Side-chain replacements in a minibinder against an Actinomyces excisionase-family protein

The target is an excisionase-family DNA binding domain-containing protein from Actinomyces.

Target sequence: MSKSKTGPGAYSVAVSVKTFARSVELSENTVYNLIASGDIAAIRLGRAVRIPISEYARLGFATPTFGEADAR

Starting binder sequence: SEIHRAVRNLRLLVDDFKEAGGDEDRRRVLRRRIRDAARNVLRTADRLGMSDVGKRFARKIIEHQMNRVAKADLAAAAEASQ

The predicted pose of the binder on its target:
């Protein structure tokens, strides 16, 4: 049994390297280096590199707010 | 979040360190505050019960900022040697 009820949400699934770097107080270059070393997971969406939102929880940081309503 | 505030404080001190330039007294004070802020990041991660992965990442953030300090020191030394 599966629930496929997900909104259109690529942006709610992953964030840009810029957004992630800002969230954890690193430069974009450092984040790219950490992706290359395997310390941060990344995915490709078209030509862009994105960092899955789940990385925040895995690393112990709060998920940034994007104005999306949260579940109660 | 508390961990974000801790890493932000560390980054802001390193930014100030870069701006101090050749002011050796100010750099000495900031270096001490940077070490204290780095220790606070680690203490915060421990108190929050962050996973080993999260603590390792916090150490990577600290390492990034310490590299910035070292780079600023080298730049100041190069300027002085001219």
């Amino acid at each position: 049994m599966s629930k496929s009820k997900t909104g259109p949400g690529a942006y709610s699934v992953a964030v840009s390297v810029k957004t992630f770097a800002r969230s954890v107080e690193l430069s974009e270059n450092t984040v790219y280096n950490l992706i290359a070393s395997g310390d941060i997971a990344a995915i490709r969406l078209g030509r862009a590199v994105r960092i899955p939102i789940s990385e925040y929880a895995r690393l112990g940081f709060a998920t940034p707010t994007f104005g999306e309503a949260d579940a109660r | 979040s508390e961990i974000h505030r801790a890493v932000r404080n560390l980054r802001l001190l390193v930014d100030d360190f870069k701006e101090a330039g050749g002011d050796e007294d100010r750099r000495r004070v900031l270096r001490r505050r940077i070490r204290d802020a780095a220790r606070n990041v680690l203490r915060t991660a421990d108190r929050l019960g962050m996973s080993d992965v999260g603590k390792r990442f916090a150490r990577k953030i600290i390492e990034h900022q310490m590299n910035r300090v070292a780079k600023a020191d080298l730049a100041a030394a190069a300027e002085a040697s001219q």

All structures and binding changes described here are computed predictions, with nothing measured at the bench.

1. The first variant puts histidine in place of Arg11, on helix 1 of the binder, where the arginine lies against the target's Glu25 and forms a salt bridge with it. The replacement is expected to reduce affinity, so the starting sequence remains the working design. The variant cannot be placed on the target with confidence, which leaves no new contacts to interpret. Histidine is shorter than arginine and mostly uncharged at neutral pH, so it is probably a poor partner for the glutamate.

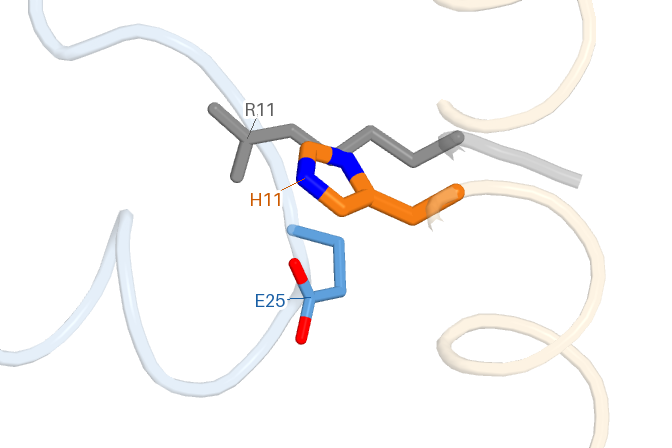
Histidine in place of binder Arg11, with the old side chain in gray, the new one in orange and the target's Glu25 in blue. Each close-up shows one of several predicted models, with close polar atoms joined by dashes; the text goes by what most predictions agree on, which may be fewer bonds.

2. Asparagine goes in place of His4, a helix 1 residue that only grazes the target's Ser23, Glu25 and Phe61. Computed binding goes up sharply, and this variant becomes the working design. Asn4 hydrogen-bonds to the backbone of target Ser23 and Ala62 and rests against Phe61 and Ala62. The binder's Val7 and Met50 also gain contact with target Phe61. The short amide, which can both donate and accept hydrogen bonds, seems to fit the exposed backbone better than the ring does, and may help the binder settle around that phenylalanine.

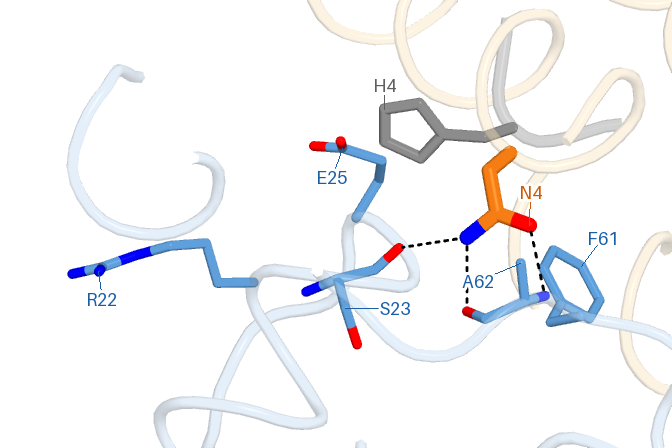
Asparagine in place of binder His4, with target Arg22, Ser23, Glu25, Phe61 and Ala62.

3. On helix 3 of the binder, this variant has leucine in place of Ile61, which sits against the target's Val24, Leu26 and Phe61. It comes out far behind the working design in the prediction, and Ile61 stays. Leucine reaches the same target residues, although the binder's His64 loses its contact with target Ser27. The contacts hardly explain so large an effect. Possibly the site is sensitive to shape, since the two side chains have the same size but branch at different carbons.

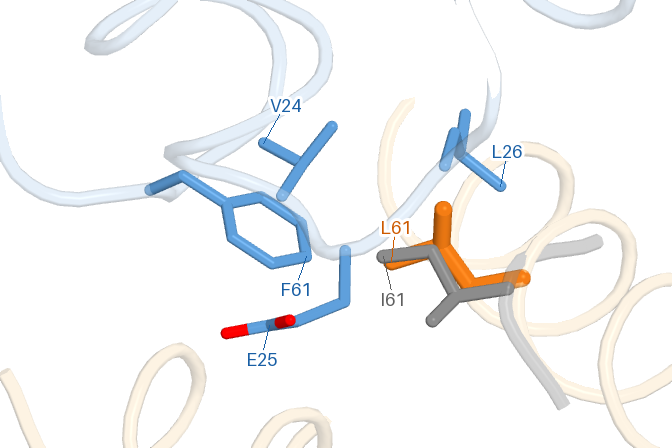
Leucine in place of binder Ile61, with target Val24, Glu25, Leu26 and Phe61.

4. Alanine in place of Gly54 adds a methyl group to helix 3, at a point where the binder only brushes the target's Leu59. This is expected to reduce affinity greatly, and the glycine is retained. The methyl does meet Leu59, but contacts disappear elsewhere: binder Asn4 with target Ala62, binder Met50 with target Phe61, and binder Phe57 with target Leu34. Alanine usually suits a helix better than glycine, yet here it probably acts as a spacer that keeps the two surfaces from closing.

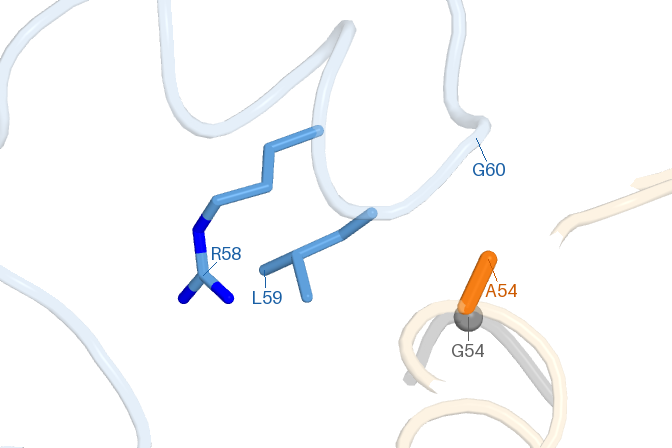
Alanine in place of binder Gly54, beside target Arg58, Leu59 and Gly60.

5. One position earlier on the binder, glutamate goes in place of Val53, which has only glancing contact with the target's Arg58 and Leu59. Computed binding is essentially unchanged, and the working design keeps its valine. Glu53 forms a salt bridge with target Arg58, to no evident benefit. A likely reason is that this position lies at the rim of the interface, where an ion pair gains little over the interactions both charges already have with water.

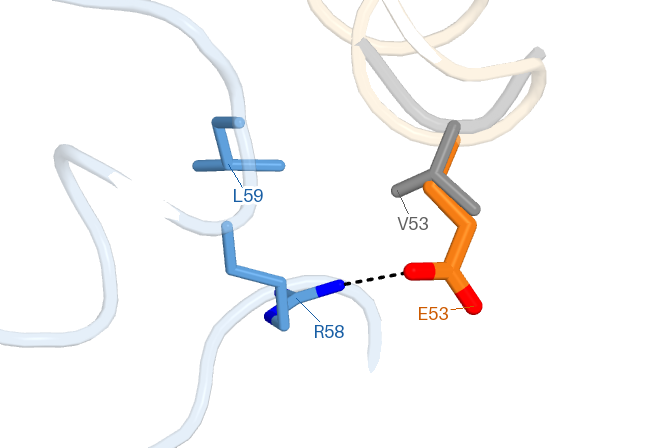
Glutamate in place of binder Val53, with target Arg58 and Leu59.

6. Alanine in place of Val7 trims a helix 1 side chain that touches the target's Glu25 and Phe61. The variant comes out level with the working design in the prediction and is not carried forward. Ala7 still meets Glu25 but no longer reaches Phe61. That contact appears dispensable, perhaps because several other binder residues also cover the ring.

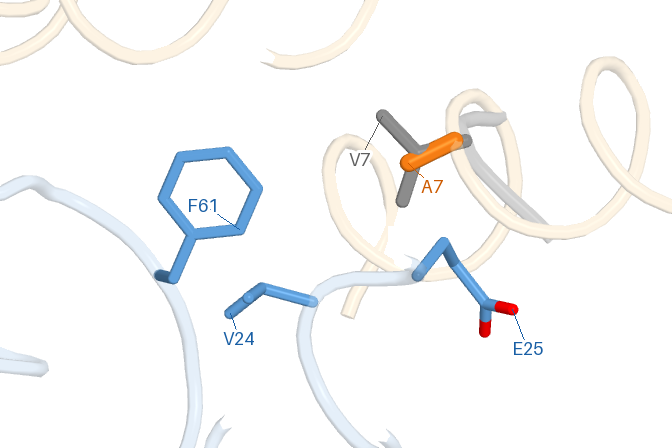
Alanine in place of binder Val7, with target Val24, Glu25 and Phe61.

7. Threonine in place of Gly54 puts a branched, polar side chain where helix 3 skims the target's Leu59. Computed binding goes down steeply, so Gly54 stays. Thr54 presses against Leu59 and hydrogen-bonds to its backbone, while the binder's Lys60 and His64 gain packing contacts with target Asp39 and Thr30, respectively. However, binder Asn4 no longer rests on target Ala62, binder Met50 leaves target Phe61, and binder Ile61 leaves target Val24. The Asn4 and Met50 losses also occur with alanine, suggesting that a side chain here shifts the binder in a way that new local contacts cannot repay.

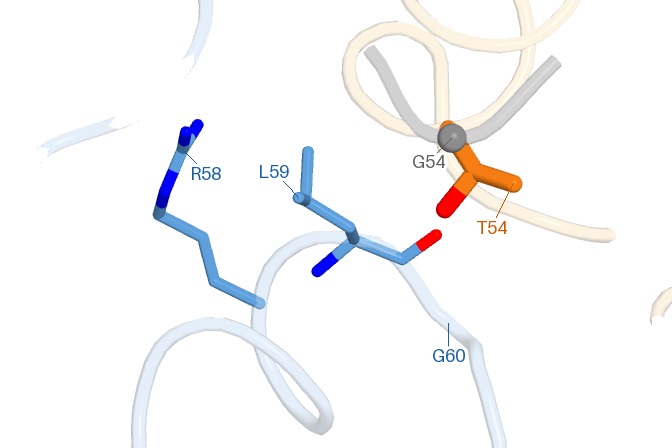
Threonine in place of binder Gly54, beside target Arg58, Leu59 and Gly60.

8. This variant carries tyrosine in place of Arg11. In the working design, that binder arginine pairs with the target's Glu25 but also lies near the like charge of target Arg72. The prediction puts the variant far behind, and Arg11 is kept. Tyrosine lies against Glu25 without a salt bridge. The binder's Arg56 and Lys60 gain contacts with target Asp39, whereas its Ile61 and His64 lose target Val24 and Ser27, respectively. The attraction to Glu25 is apparently worth more than any relief from repulsion by Arg72.

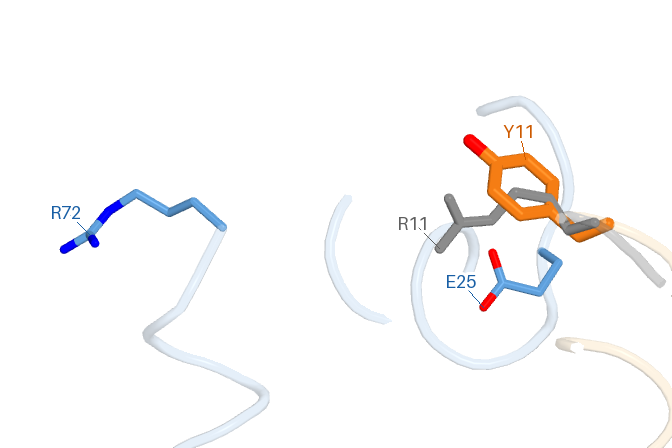
Tyrosine in place of binder Arg11, with target Glu25 and Arg72.

9. Valine goes in place of Phe57 on helix 3, where the binder's ring spans a hydrophobic patch made of the target's Phe20, Val24, Leu26, Leu34, Ile40, Leu59 and Phe61. The replacement is expected to reduce affinity and is set aside. Within that patch, valine reaches only Leu59 and Phe61. The binder's Val53 and Arg56 pick up contacts nearby, but its Val7, Lys60 and Gln65 lose some of theirs, including the hydrogen bond from Gln65 to the target backbone. Valine is suitably nonpolar but probably too small to fill the site.

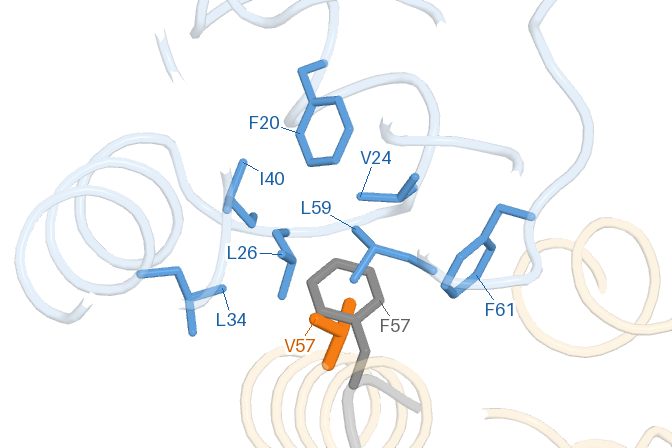
Valine in place of binder Phe57, among target Phe20, Val24, Leu26, Leu34, Ile40, Leu59 and Phe61.

10. In the binder loop before helix 3, serine goes in place of Met50, which lies across the target's Gly60 and Phe61. Computed binding goes down by a wide margin, and the methionine stays. No reliable arrangement of the complex emerges for this variant. Serine is short and polar, so it presumably cannot supply the flexible, nonpolar surface that methionine offers to the target's aromatic ring.

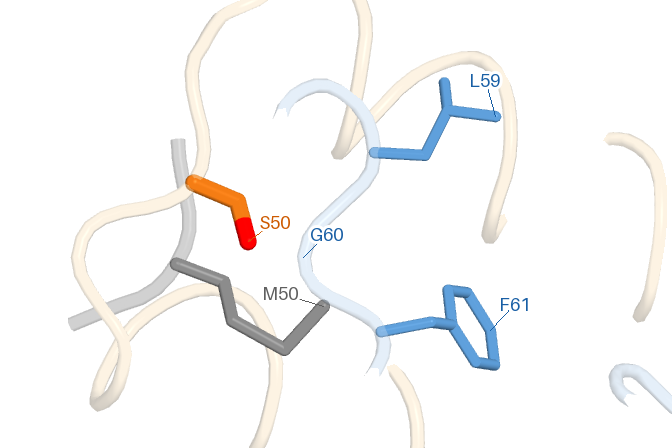
Serine in place of binder Met50, with target Leu59, Gly60 and Phe61.

11. Glutamine in place of Phe57 exchanges the binder's ring for an amide, in the target patch that includes Phe20, Leu26, Ile40 and Phe61. The variant comes out far behind in the prediction, and Phe57 remains. Its position on the target is too uncertain for contacts to be read. The cost is greater than with valine, probably because glutamine both gives up the ring's packing and brings a polar group among side chains that cannot hydrogen-bond to it.

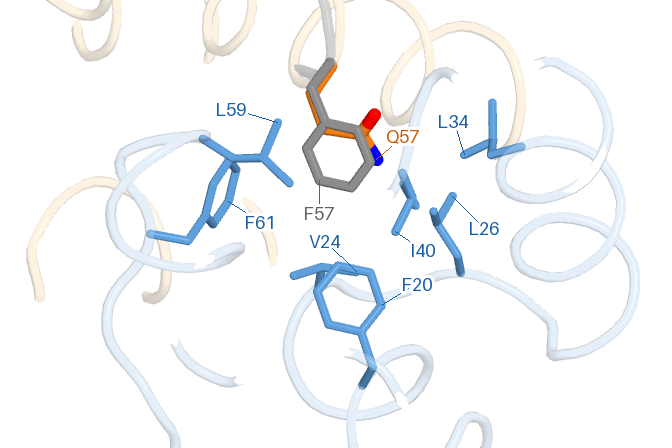
Glutamine in place of binder Phe57, overlaid on the working design's pose, with target Phe20, Val24, Leu26, Leu34, Ile40, Leu59 and Phe61.

12. Aspartate goes in place of Asn4, the helix 1 residue that hydrogen-bonds to the backbone of target Ser23 and Ala62 and rests on Phe61 and Ala62. This is expected to reduce affinity substantially, so the asparagine stays. Asp4 loses the hydrogen bonds and makes only marginal contact with Phe61 and Ala62, and the binder's Met50 loses target Phe61 as well. Since the two side chains are nearly identical in shape, chemistry is the likely cause. A carboxylate cannot donate a hydrogen bond to a backbone carbonyl, and its charge is costly to take out of water.

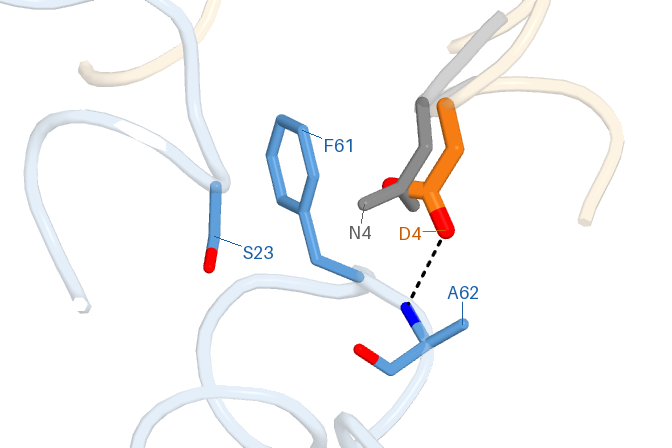
Aspartate in place of binder Asn4, with target Ser23, Phe61 and Ala62.

13. Phenylalanine in place of Arg11 puts a nonpolar ring where the binder has a salt bridge to target Glu25, close to target Arg72. Computed binding goes down, and the working design is unchanged. Phe11 touches the target's Val24 and Glu25, while the binder's Val7 and Arg8 stop packing against Glu25. Binder Arg68 now pairs with that glutamate, and binder Val53 and Arg56 reach target Asp39. Histidine, tyrosine and phenylalanine all fall behind arginine, which points to a preference for a long, positive side chain, though the contacts do not clearly show why tyrosine costs the most.

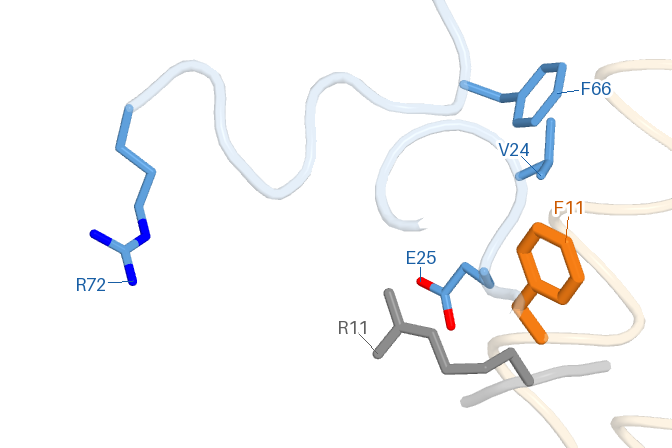
Phenylalanine in place of binder Arg11, with target Val24, Glu25, Phe66 and Arg72.

14. Proline goes in place of Val53, near the start of binder helix 3, where the valine lightly touches the target's Arg58 and Leu59. Predicted affinity stays about the same, and the replacement is not adopted. Proline's contact with those residues is equally faint. Binder Ser51 gains a hydrogen bond to the backbone of target Arg58, and binder Arg56 a salt bridge with target Asp39. Proline is often tolerated in the first turn of a helix, and this result, like the one with glutamate, suggests that the side chain here contributes little.

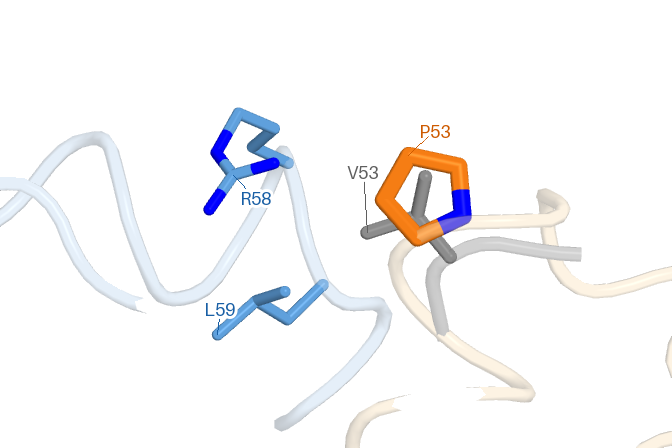
Proline in place of binder Val53, with target Arg58 and Leu59.

15. Isoleucine in place of Phe57 offers a branched aliphatic side chain to the hydrophobic target patch that the binder's ring covers. The variant comes out behind in the prediction, and Phe57 is kept. Ile57 touches the target's Ile40, Leu59 and Phe61 but misses Phe20, Val24, Leu26 and Leu34. As with valine, the binder's Val53 and Arg56 gain contacts and its Val7 loses target Phe61. Taken together, the replacements at this position suggest that the patch needs the breadth of a ring as well as its hydrophobicity.

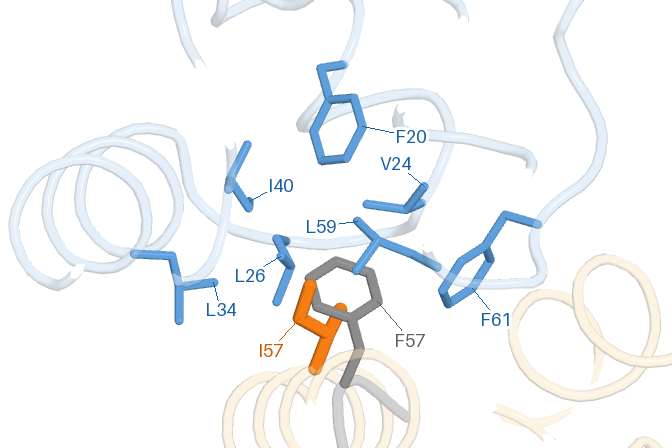
Isoleucine in place of binder Phe57, among target Phe20, Val24, Leu26, Leu34, Ile40, Leu59 and Phe61.

16. Farther along helix 3, histidine goes in place of Gln65, which hydrogen-bonds to the backbone of the target's Glu25. The replacement is expected to enhance affinity, and this variant, which also carries Asn4, becomes the working design. His65 bonds to the backbone of the same residue, so the contacts do not account for the gain. One possibility is that the ring, with fewer rotatable bonds than glutamine, gives up less freedom in making that hydrogen bond.

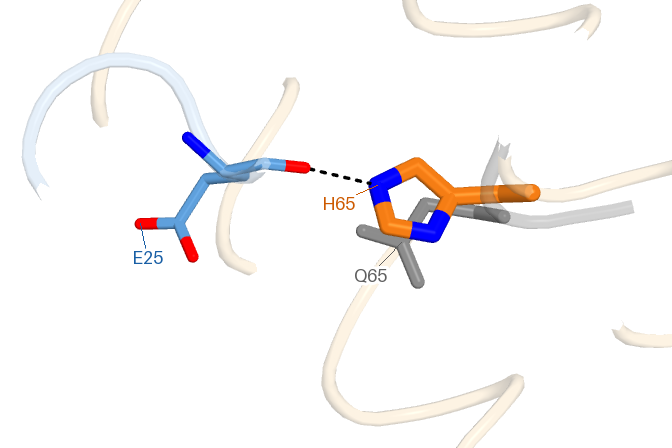
Histidine in place of binder Gln65, with target Glu25.

17. Lysine in place of Asp52 reverses a charge near the start of binder helix 3, at a position with no persistent contact with the target. Computed binding holds about steady, and Asp52 stays. The lysine also makes no lasting contact, and a salt bridge between binder Lys60 and target Asp39 is lost. Neither the charge at this position nor that ion pair seems to matter much.

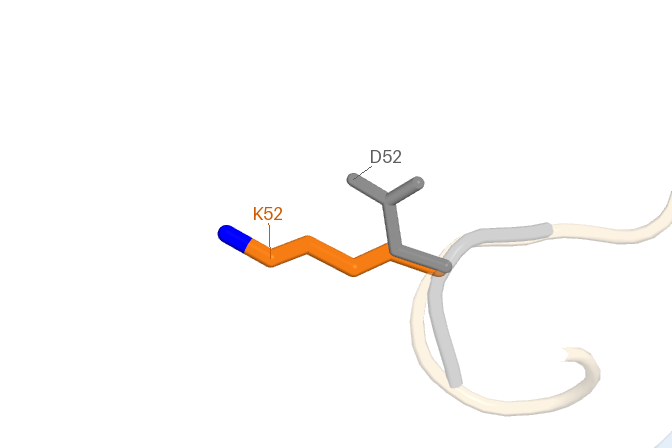
Lysine in place of binder Asp52, with no target residue near enough to be drawn.

The best design overall is that of variant 16, with asparagine in place of His4 and histidine in place of Gln65. It comes out far ahead of the starting binder in the prediction, and its interface is modelled with confidence.

Final binder sequence: SEINRAVRNLRLLVDDFKEAGGDEDRRRVLRRRIRDAARNVLRTADRLGMSDVGKRFARKIIEHHMNRVAKADLAAAAEASQ

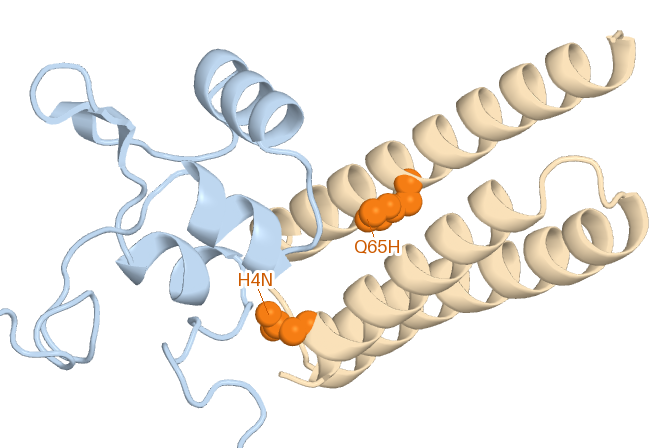
The whole final complex, with the target in pale blue, the binder in pale orange and the side chains that differ from the start as orange spheres.

Against this target, the predictions favor a binder that fits closely over the hydrophobic surface around target Leu26, Leu59 and Phe61. On the binder, that means a broad aromatic ring at position 57, isoleucine rather than leucine at 61, a long nonpolar side chain such as methionine at 50, and glycine at 54, where the helix seems to need room to approach. Around this core, they favor a neutral amide at binder position 4 and histidine at 65, both hydrogen-bonded to the target backbone, and arginine at 11 to pair with target Glu25. The binder's Ile3, Arg8, Lys60 and His64 also line the interface, but no variant tests them directly.

The changes to avoid in the binder, by these predictions, are a smaller or polar residue at 57, a short polar one at 50, a side chain added at 54, a negative charge at 4 and an aromatic ring at 11. Binder positions 7, 52 and 53 tolerate the replacements tried without gaining from them. Extra salt bridges at the rim bring no evident improvement in computed binding, and a new contact is unlikely to help if it pulls the binder's Asn4 and Met50 away from the target's Ala62 and Phe61.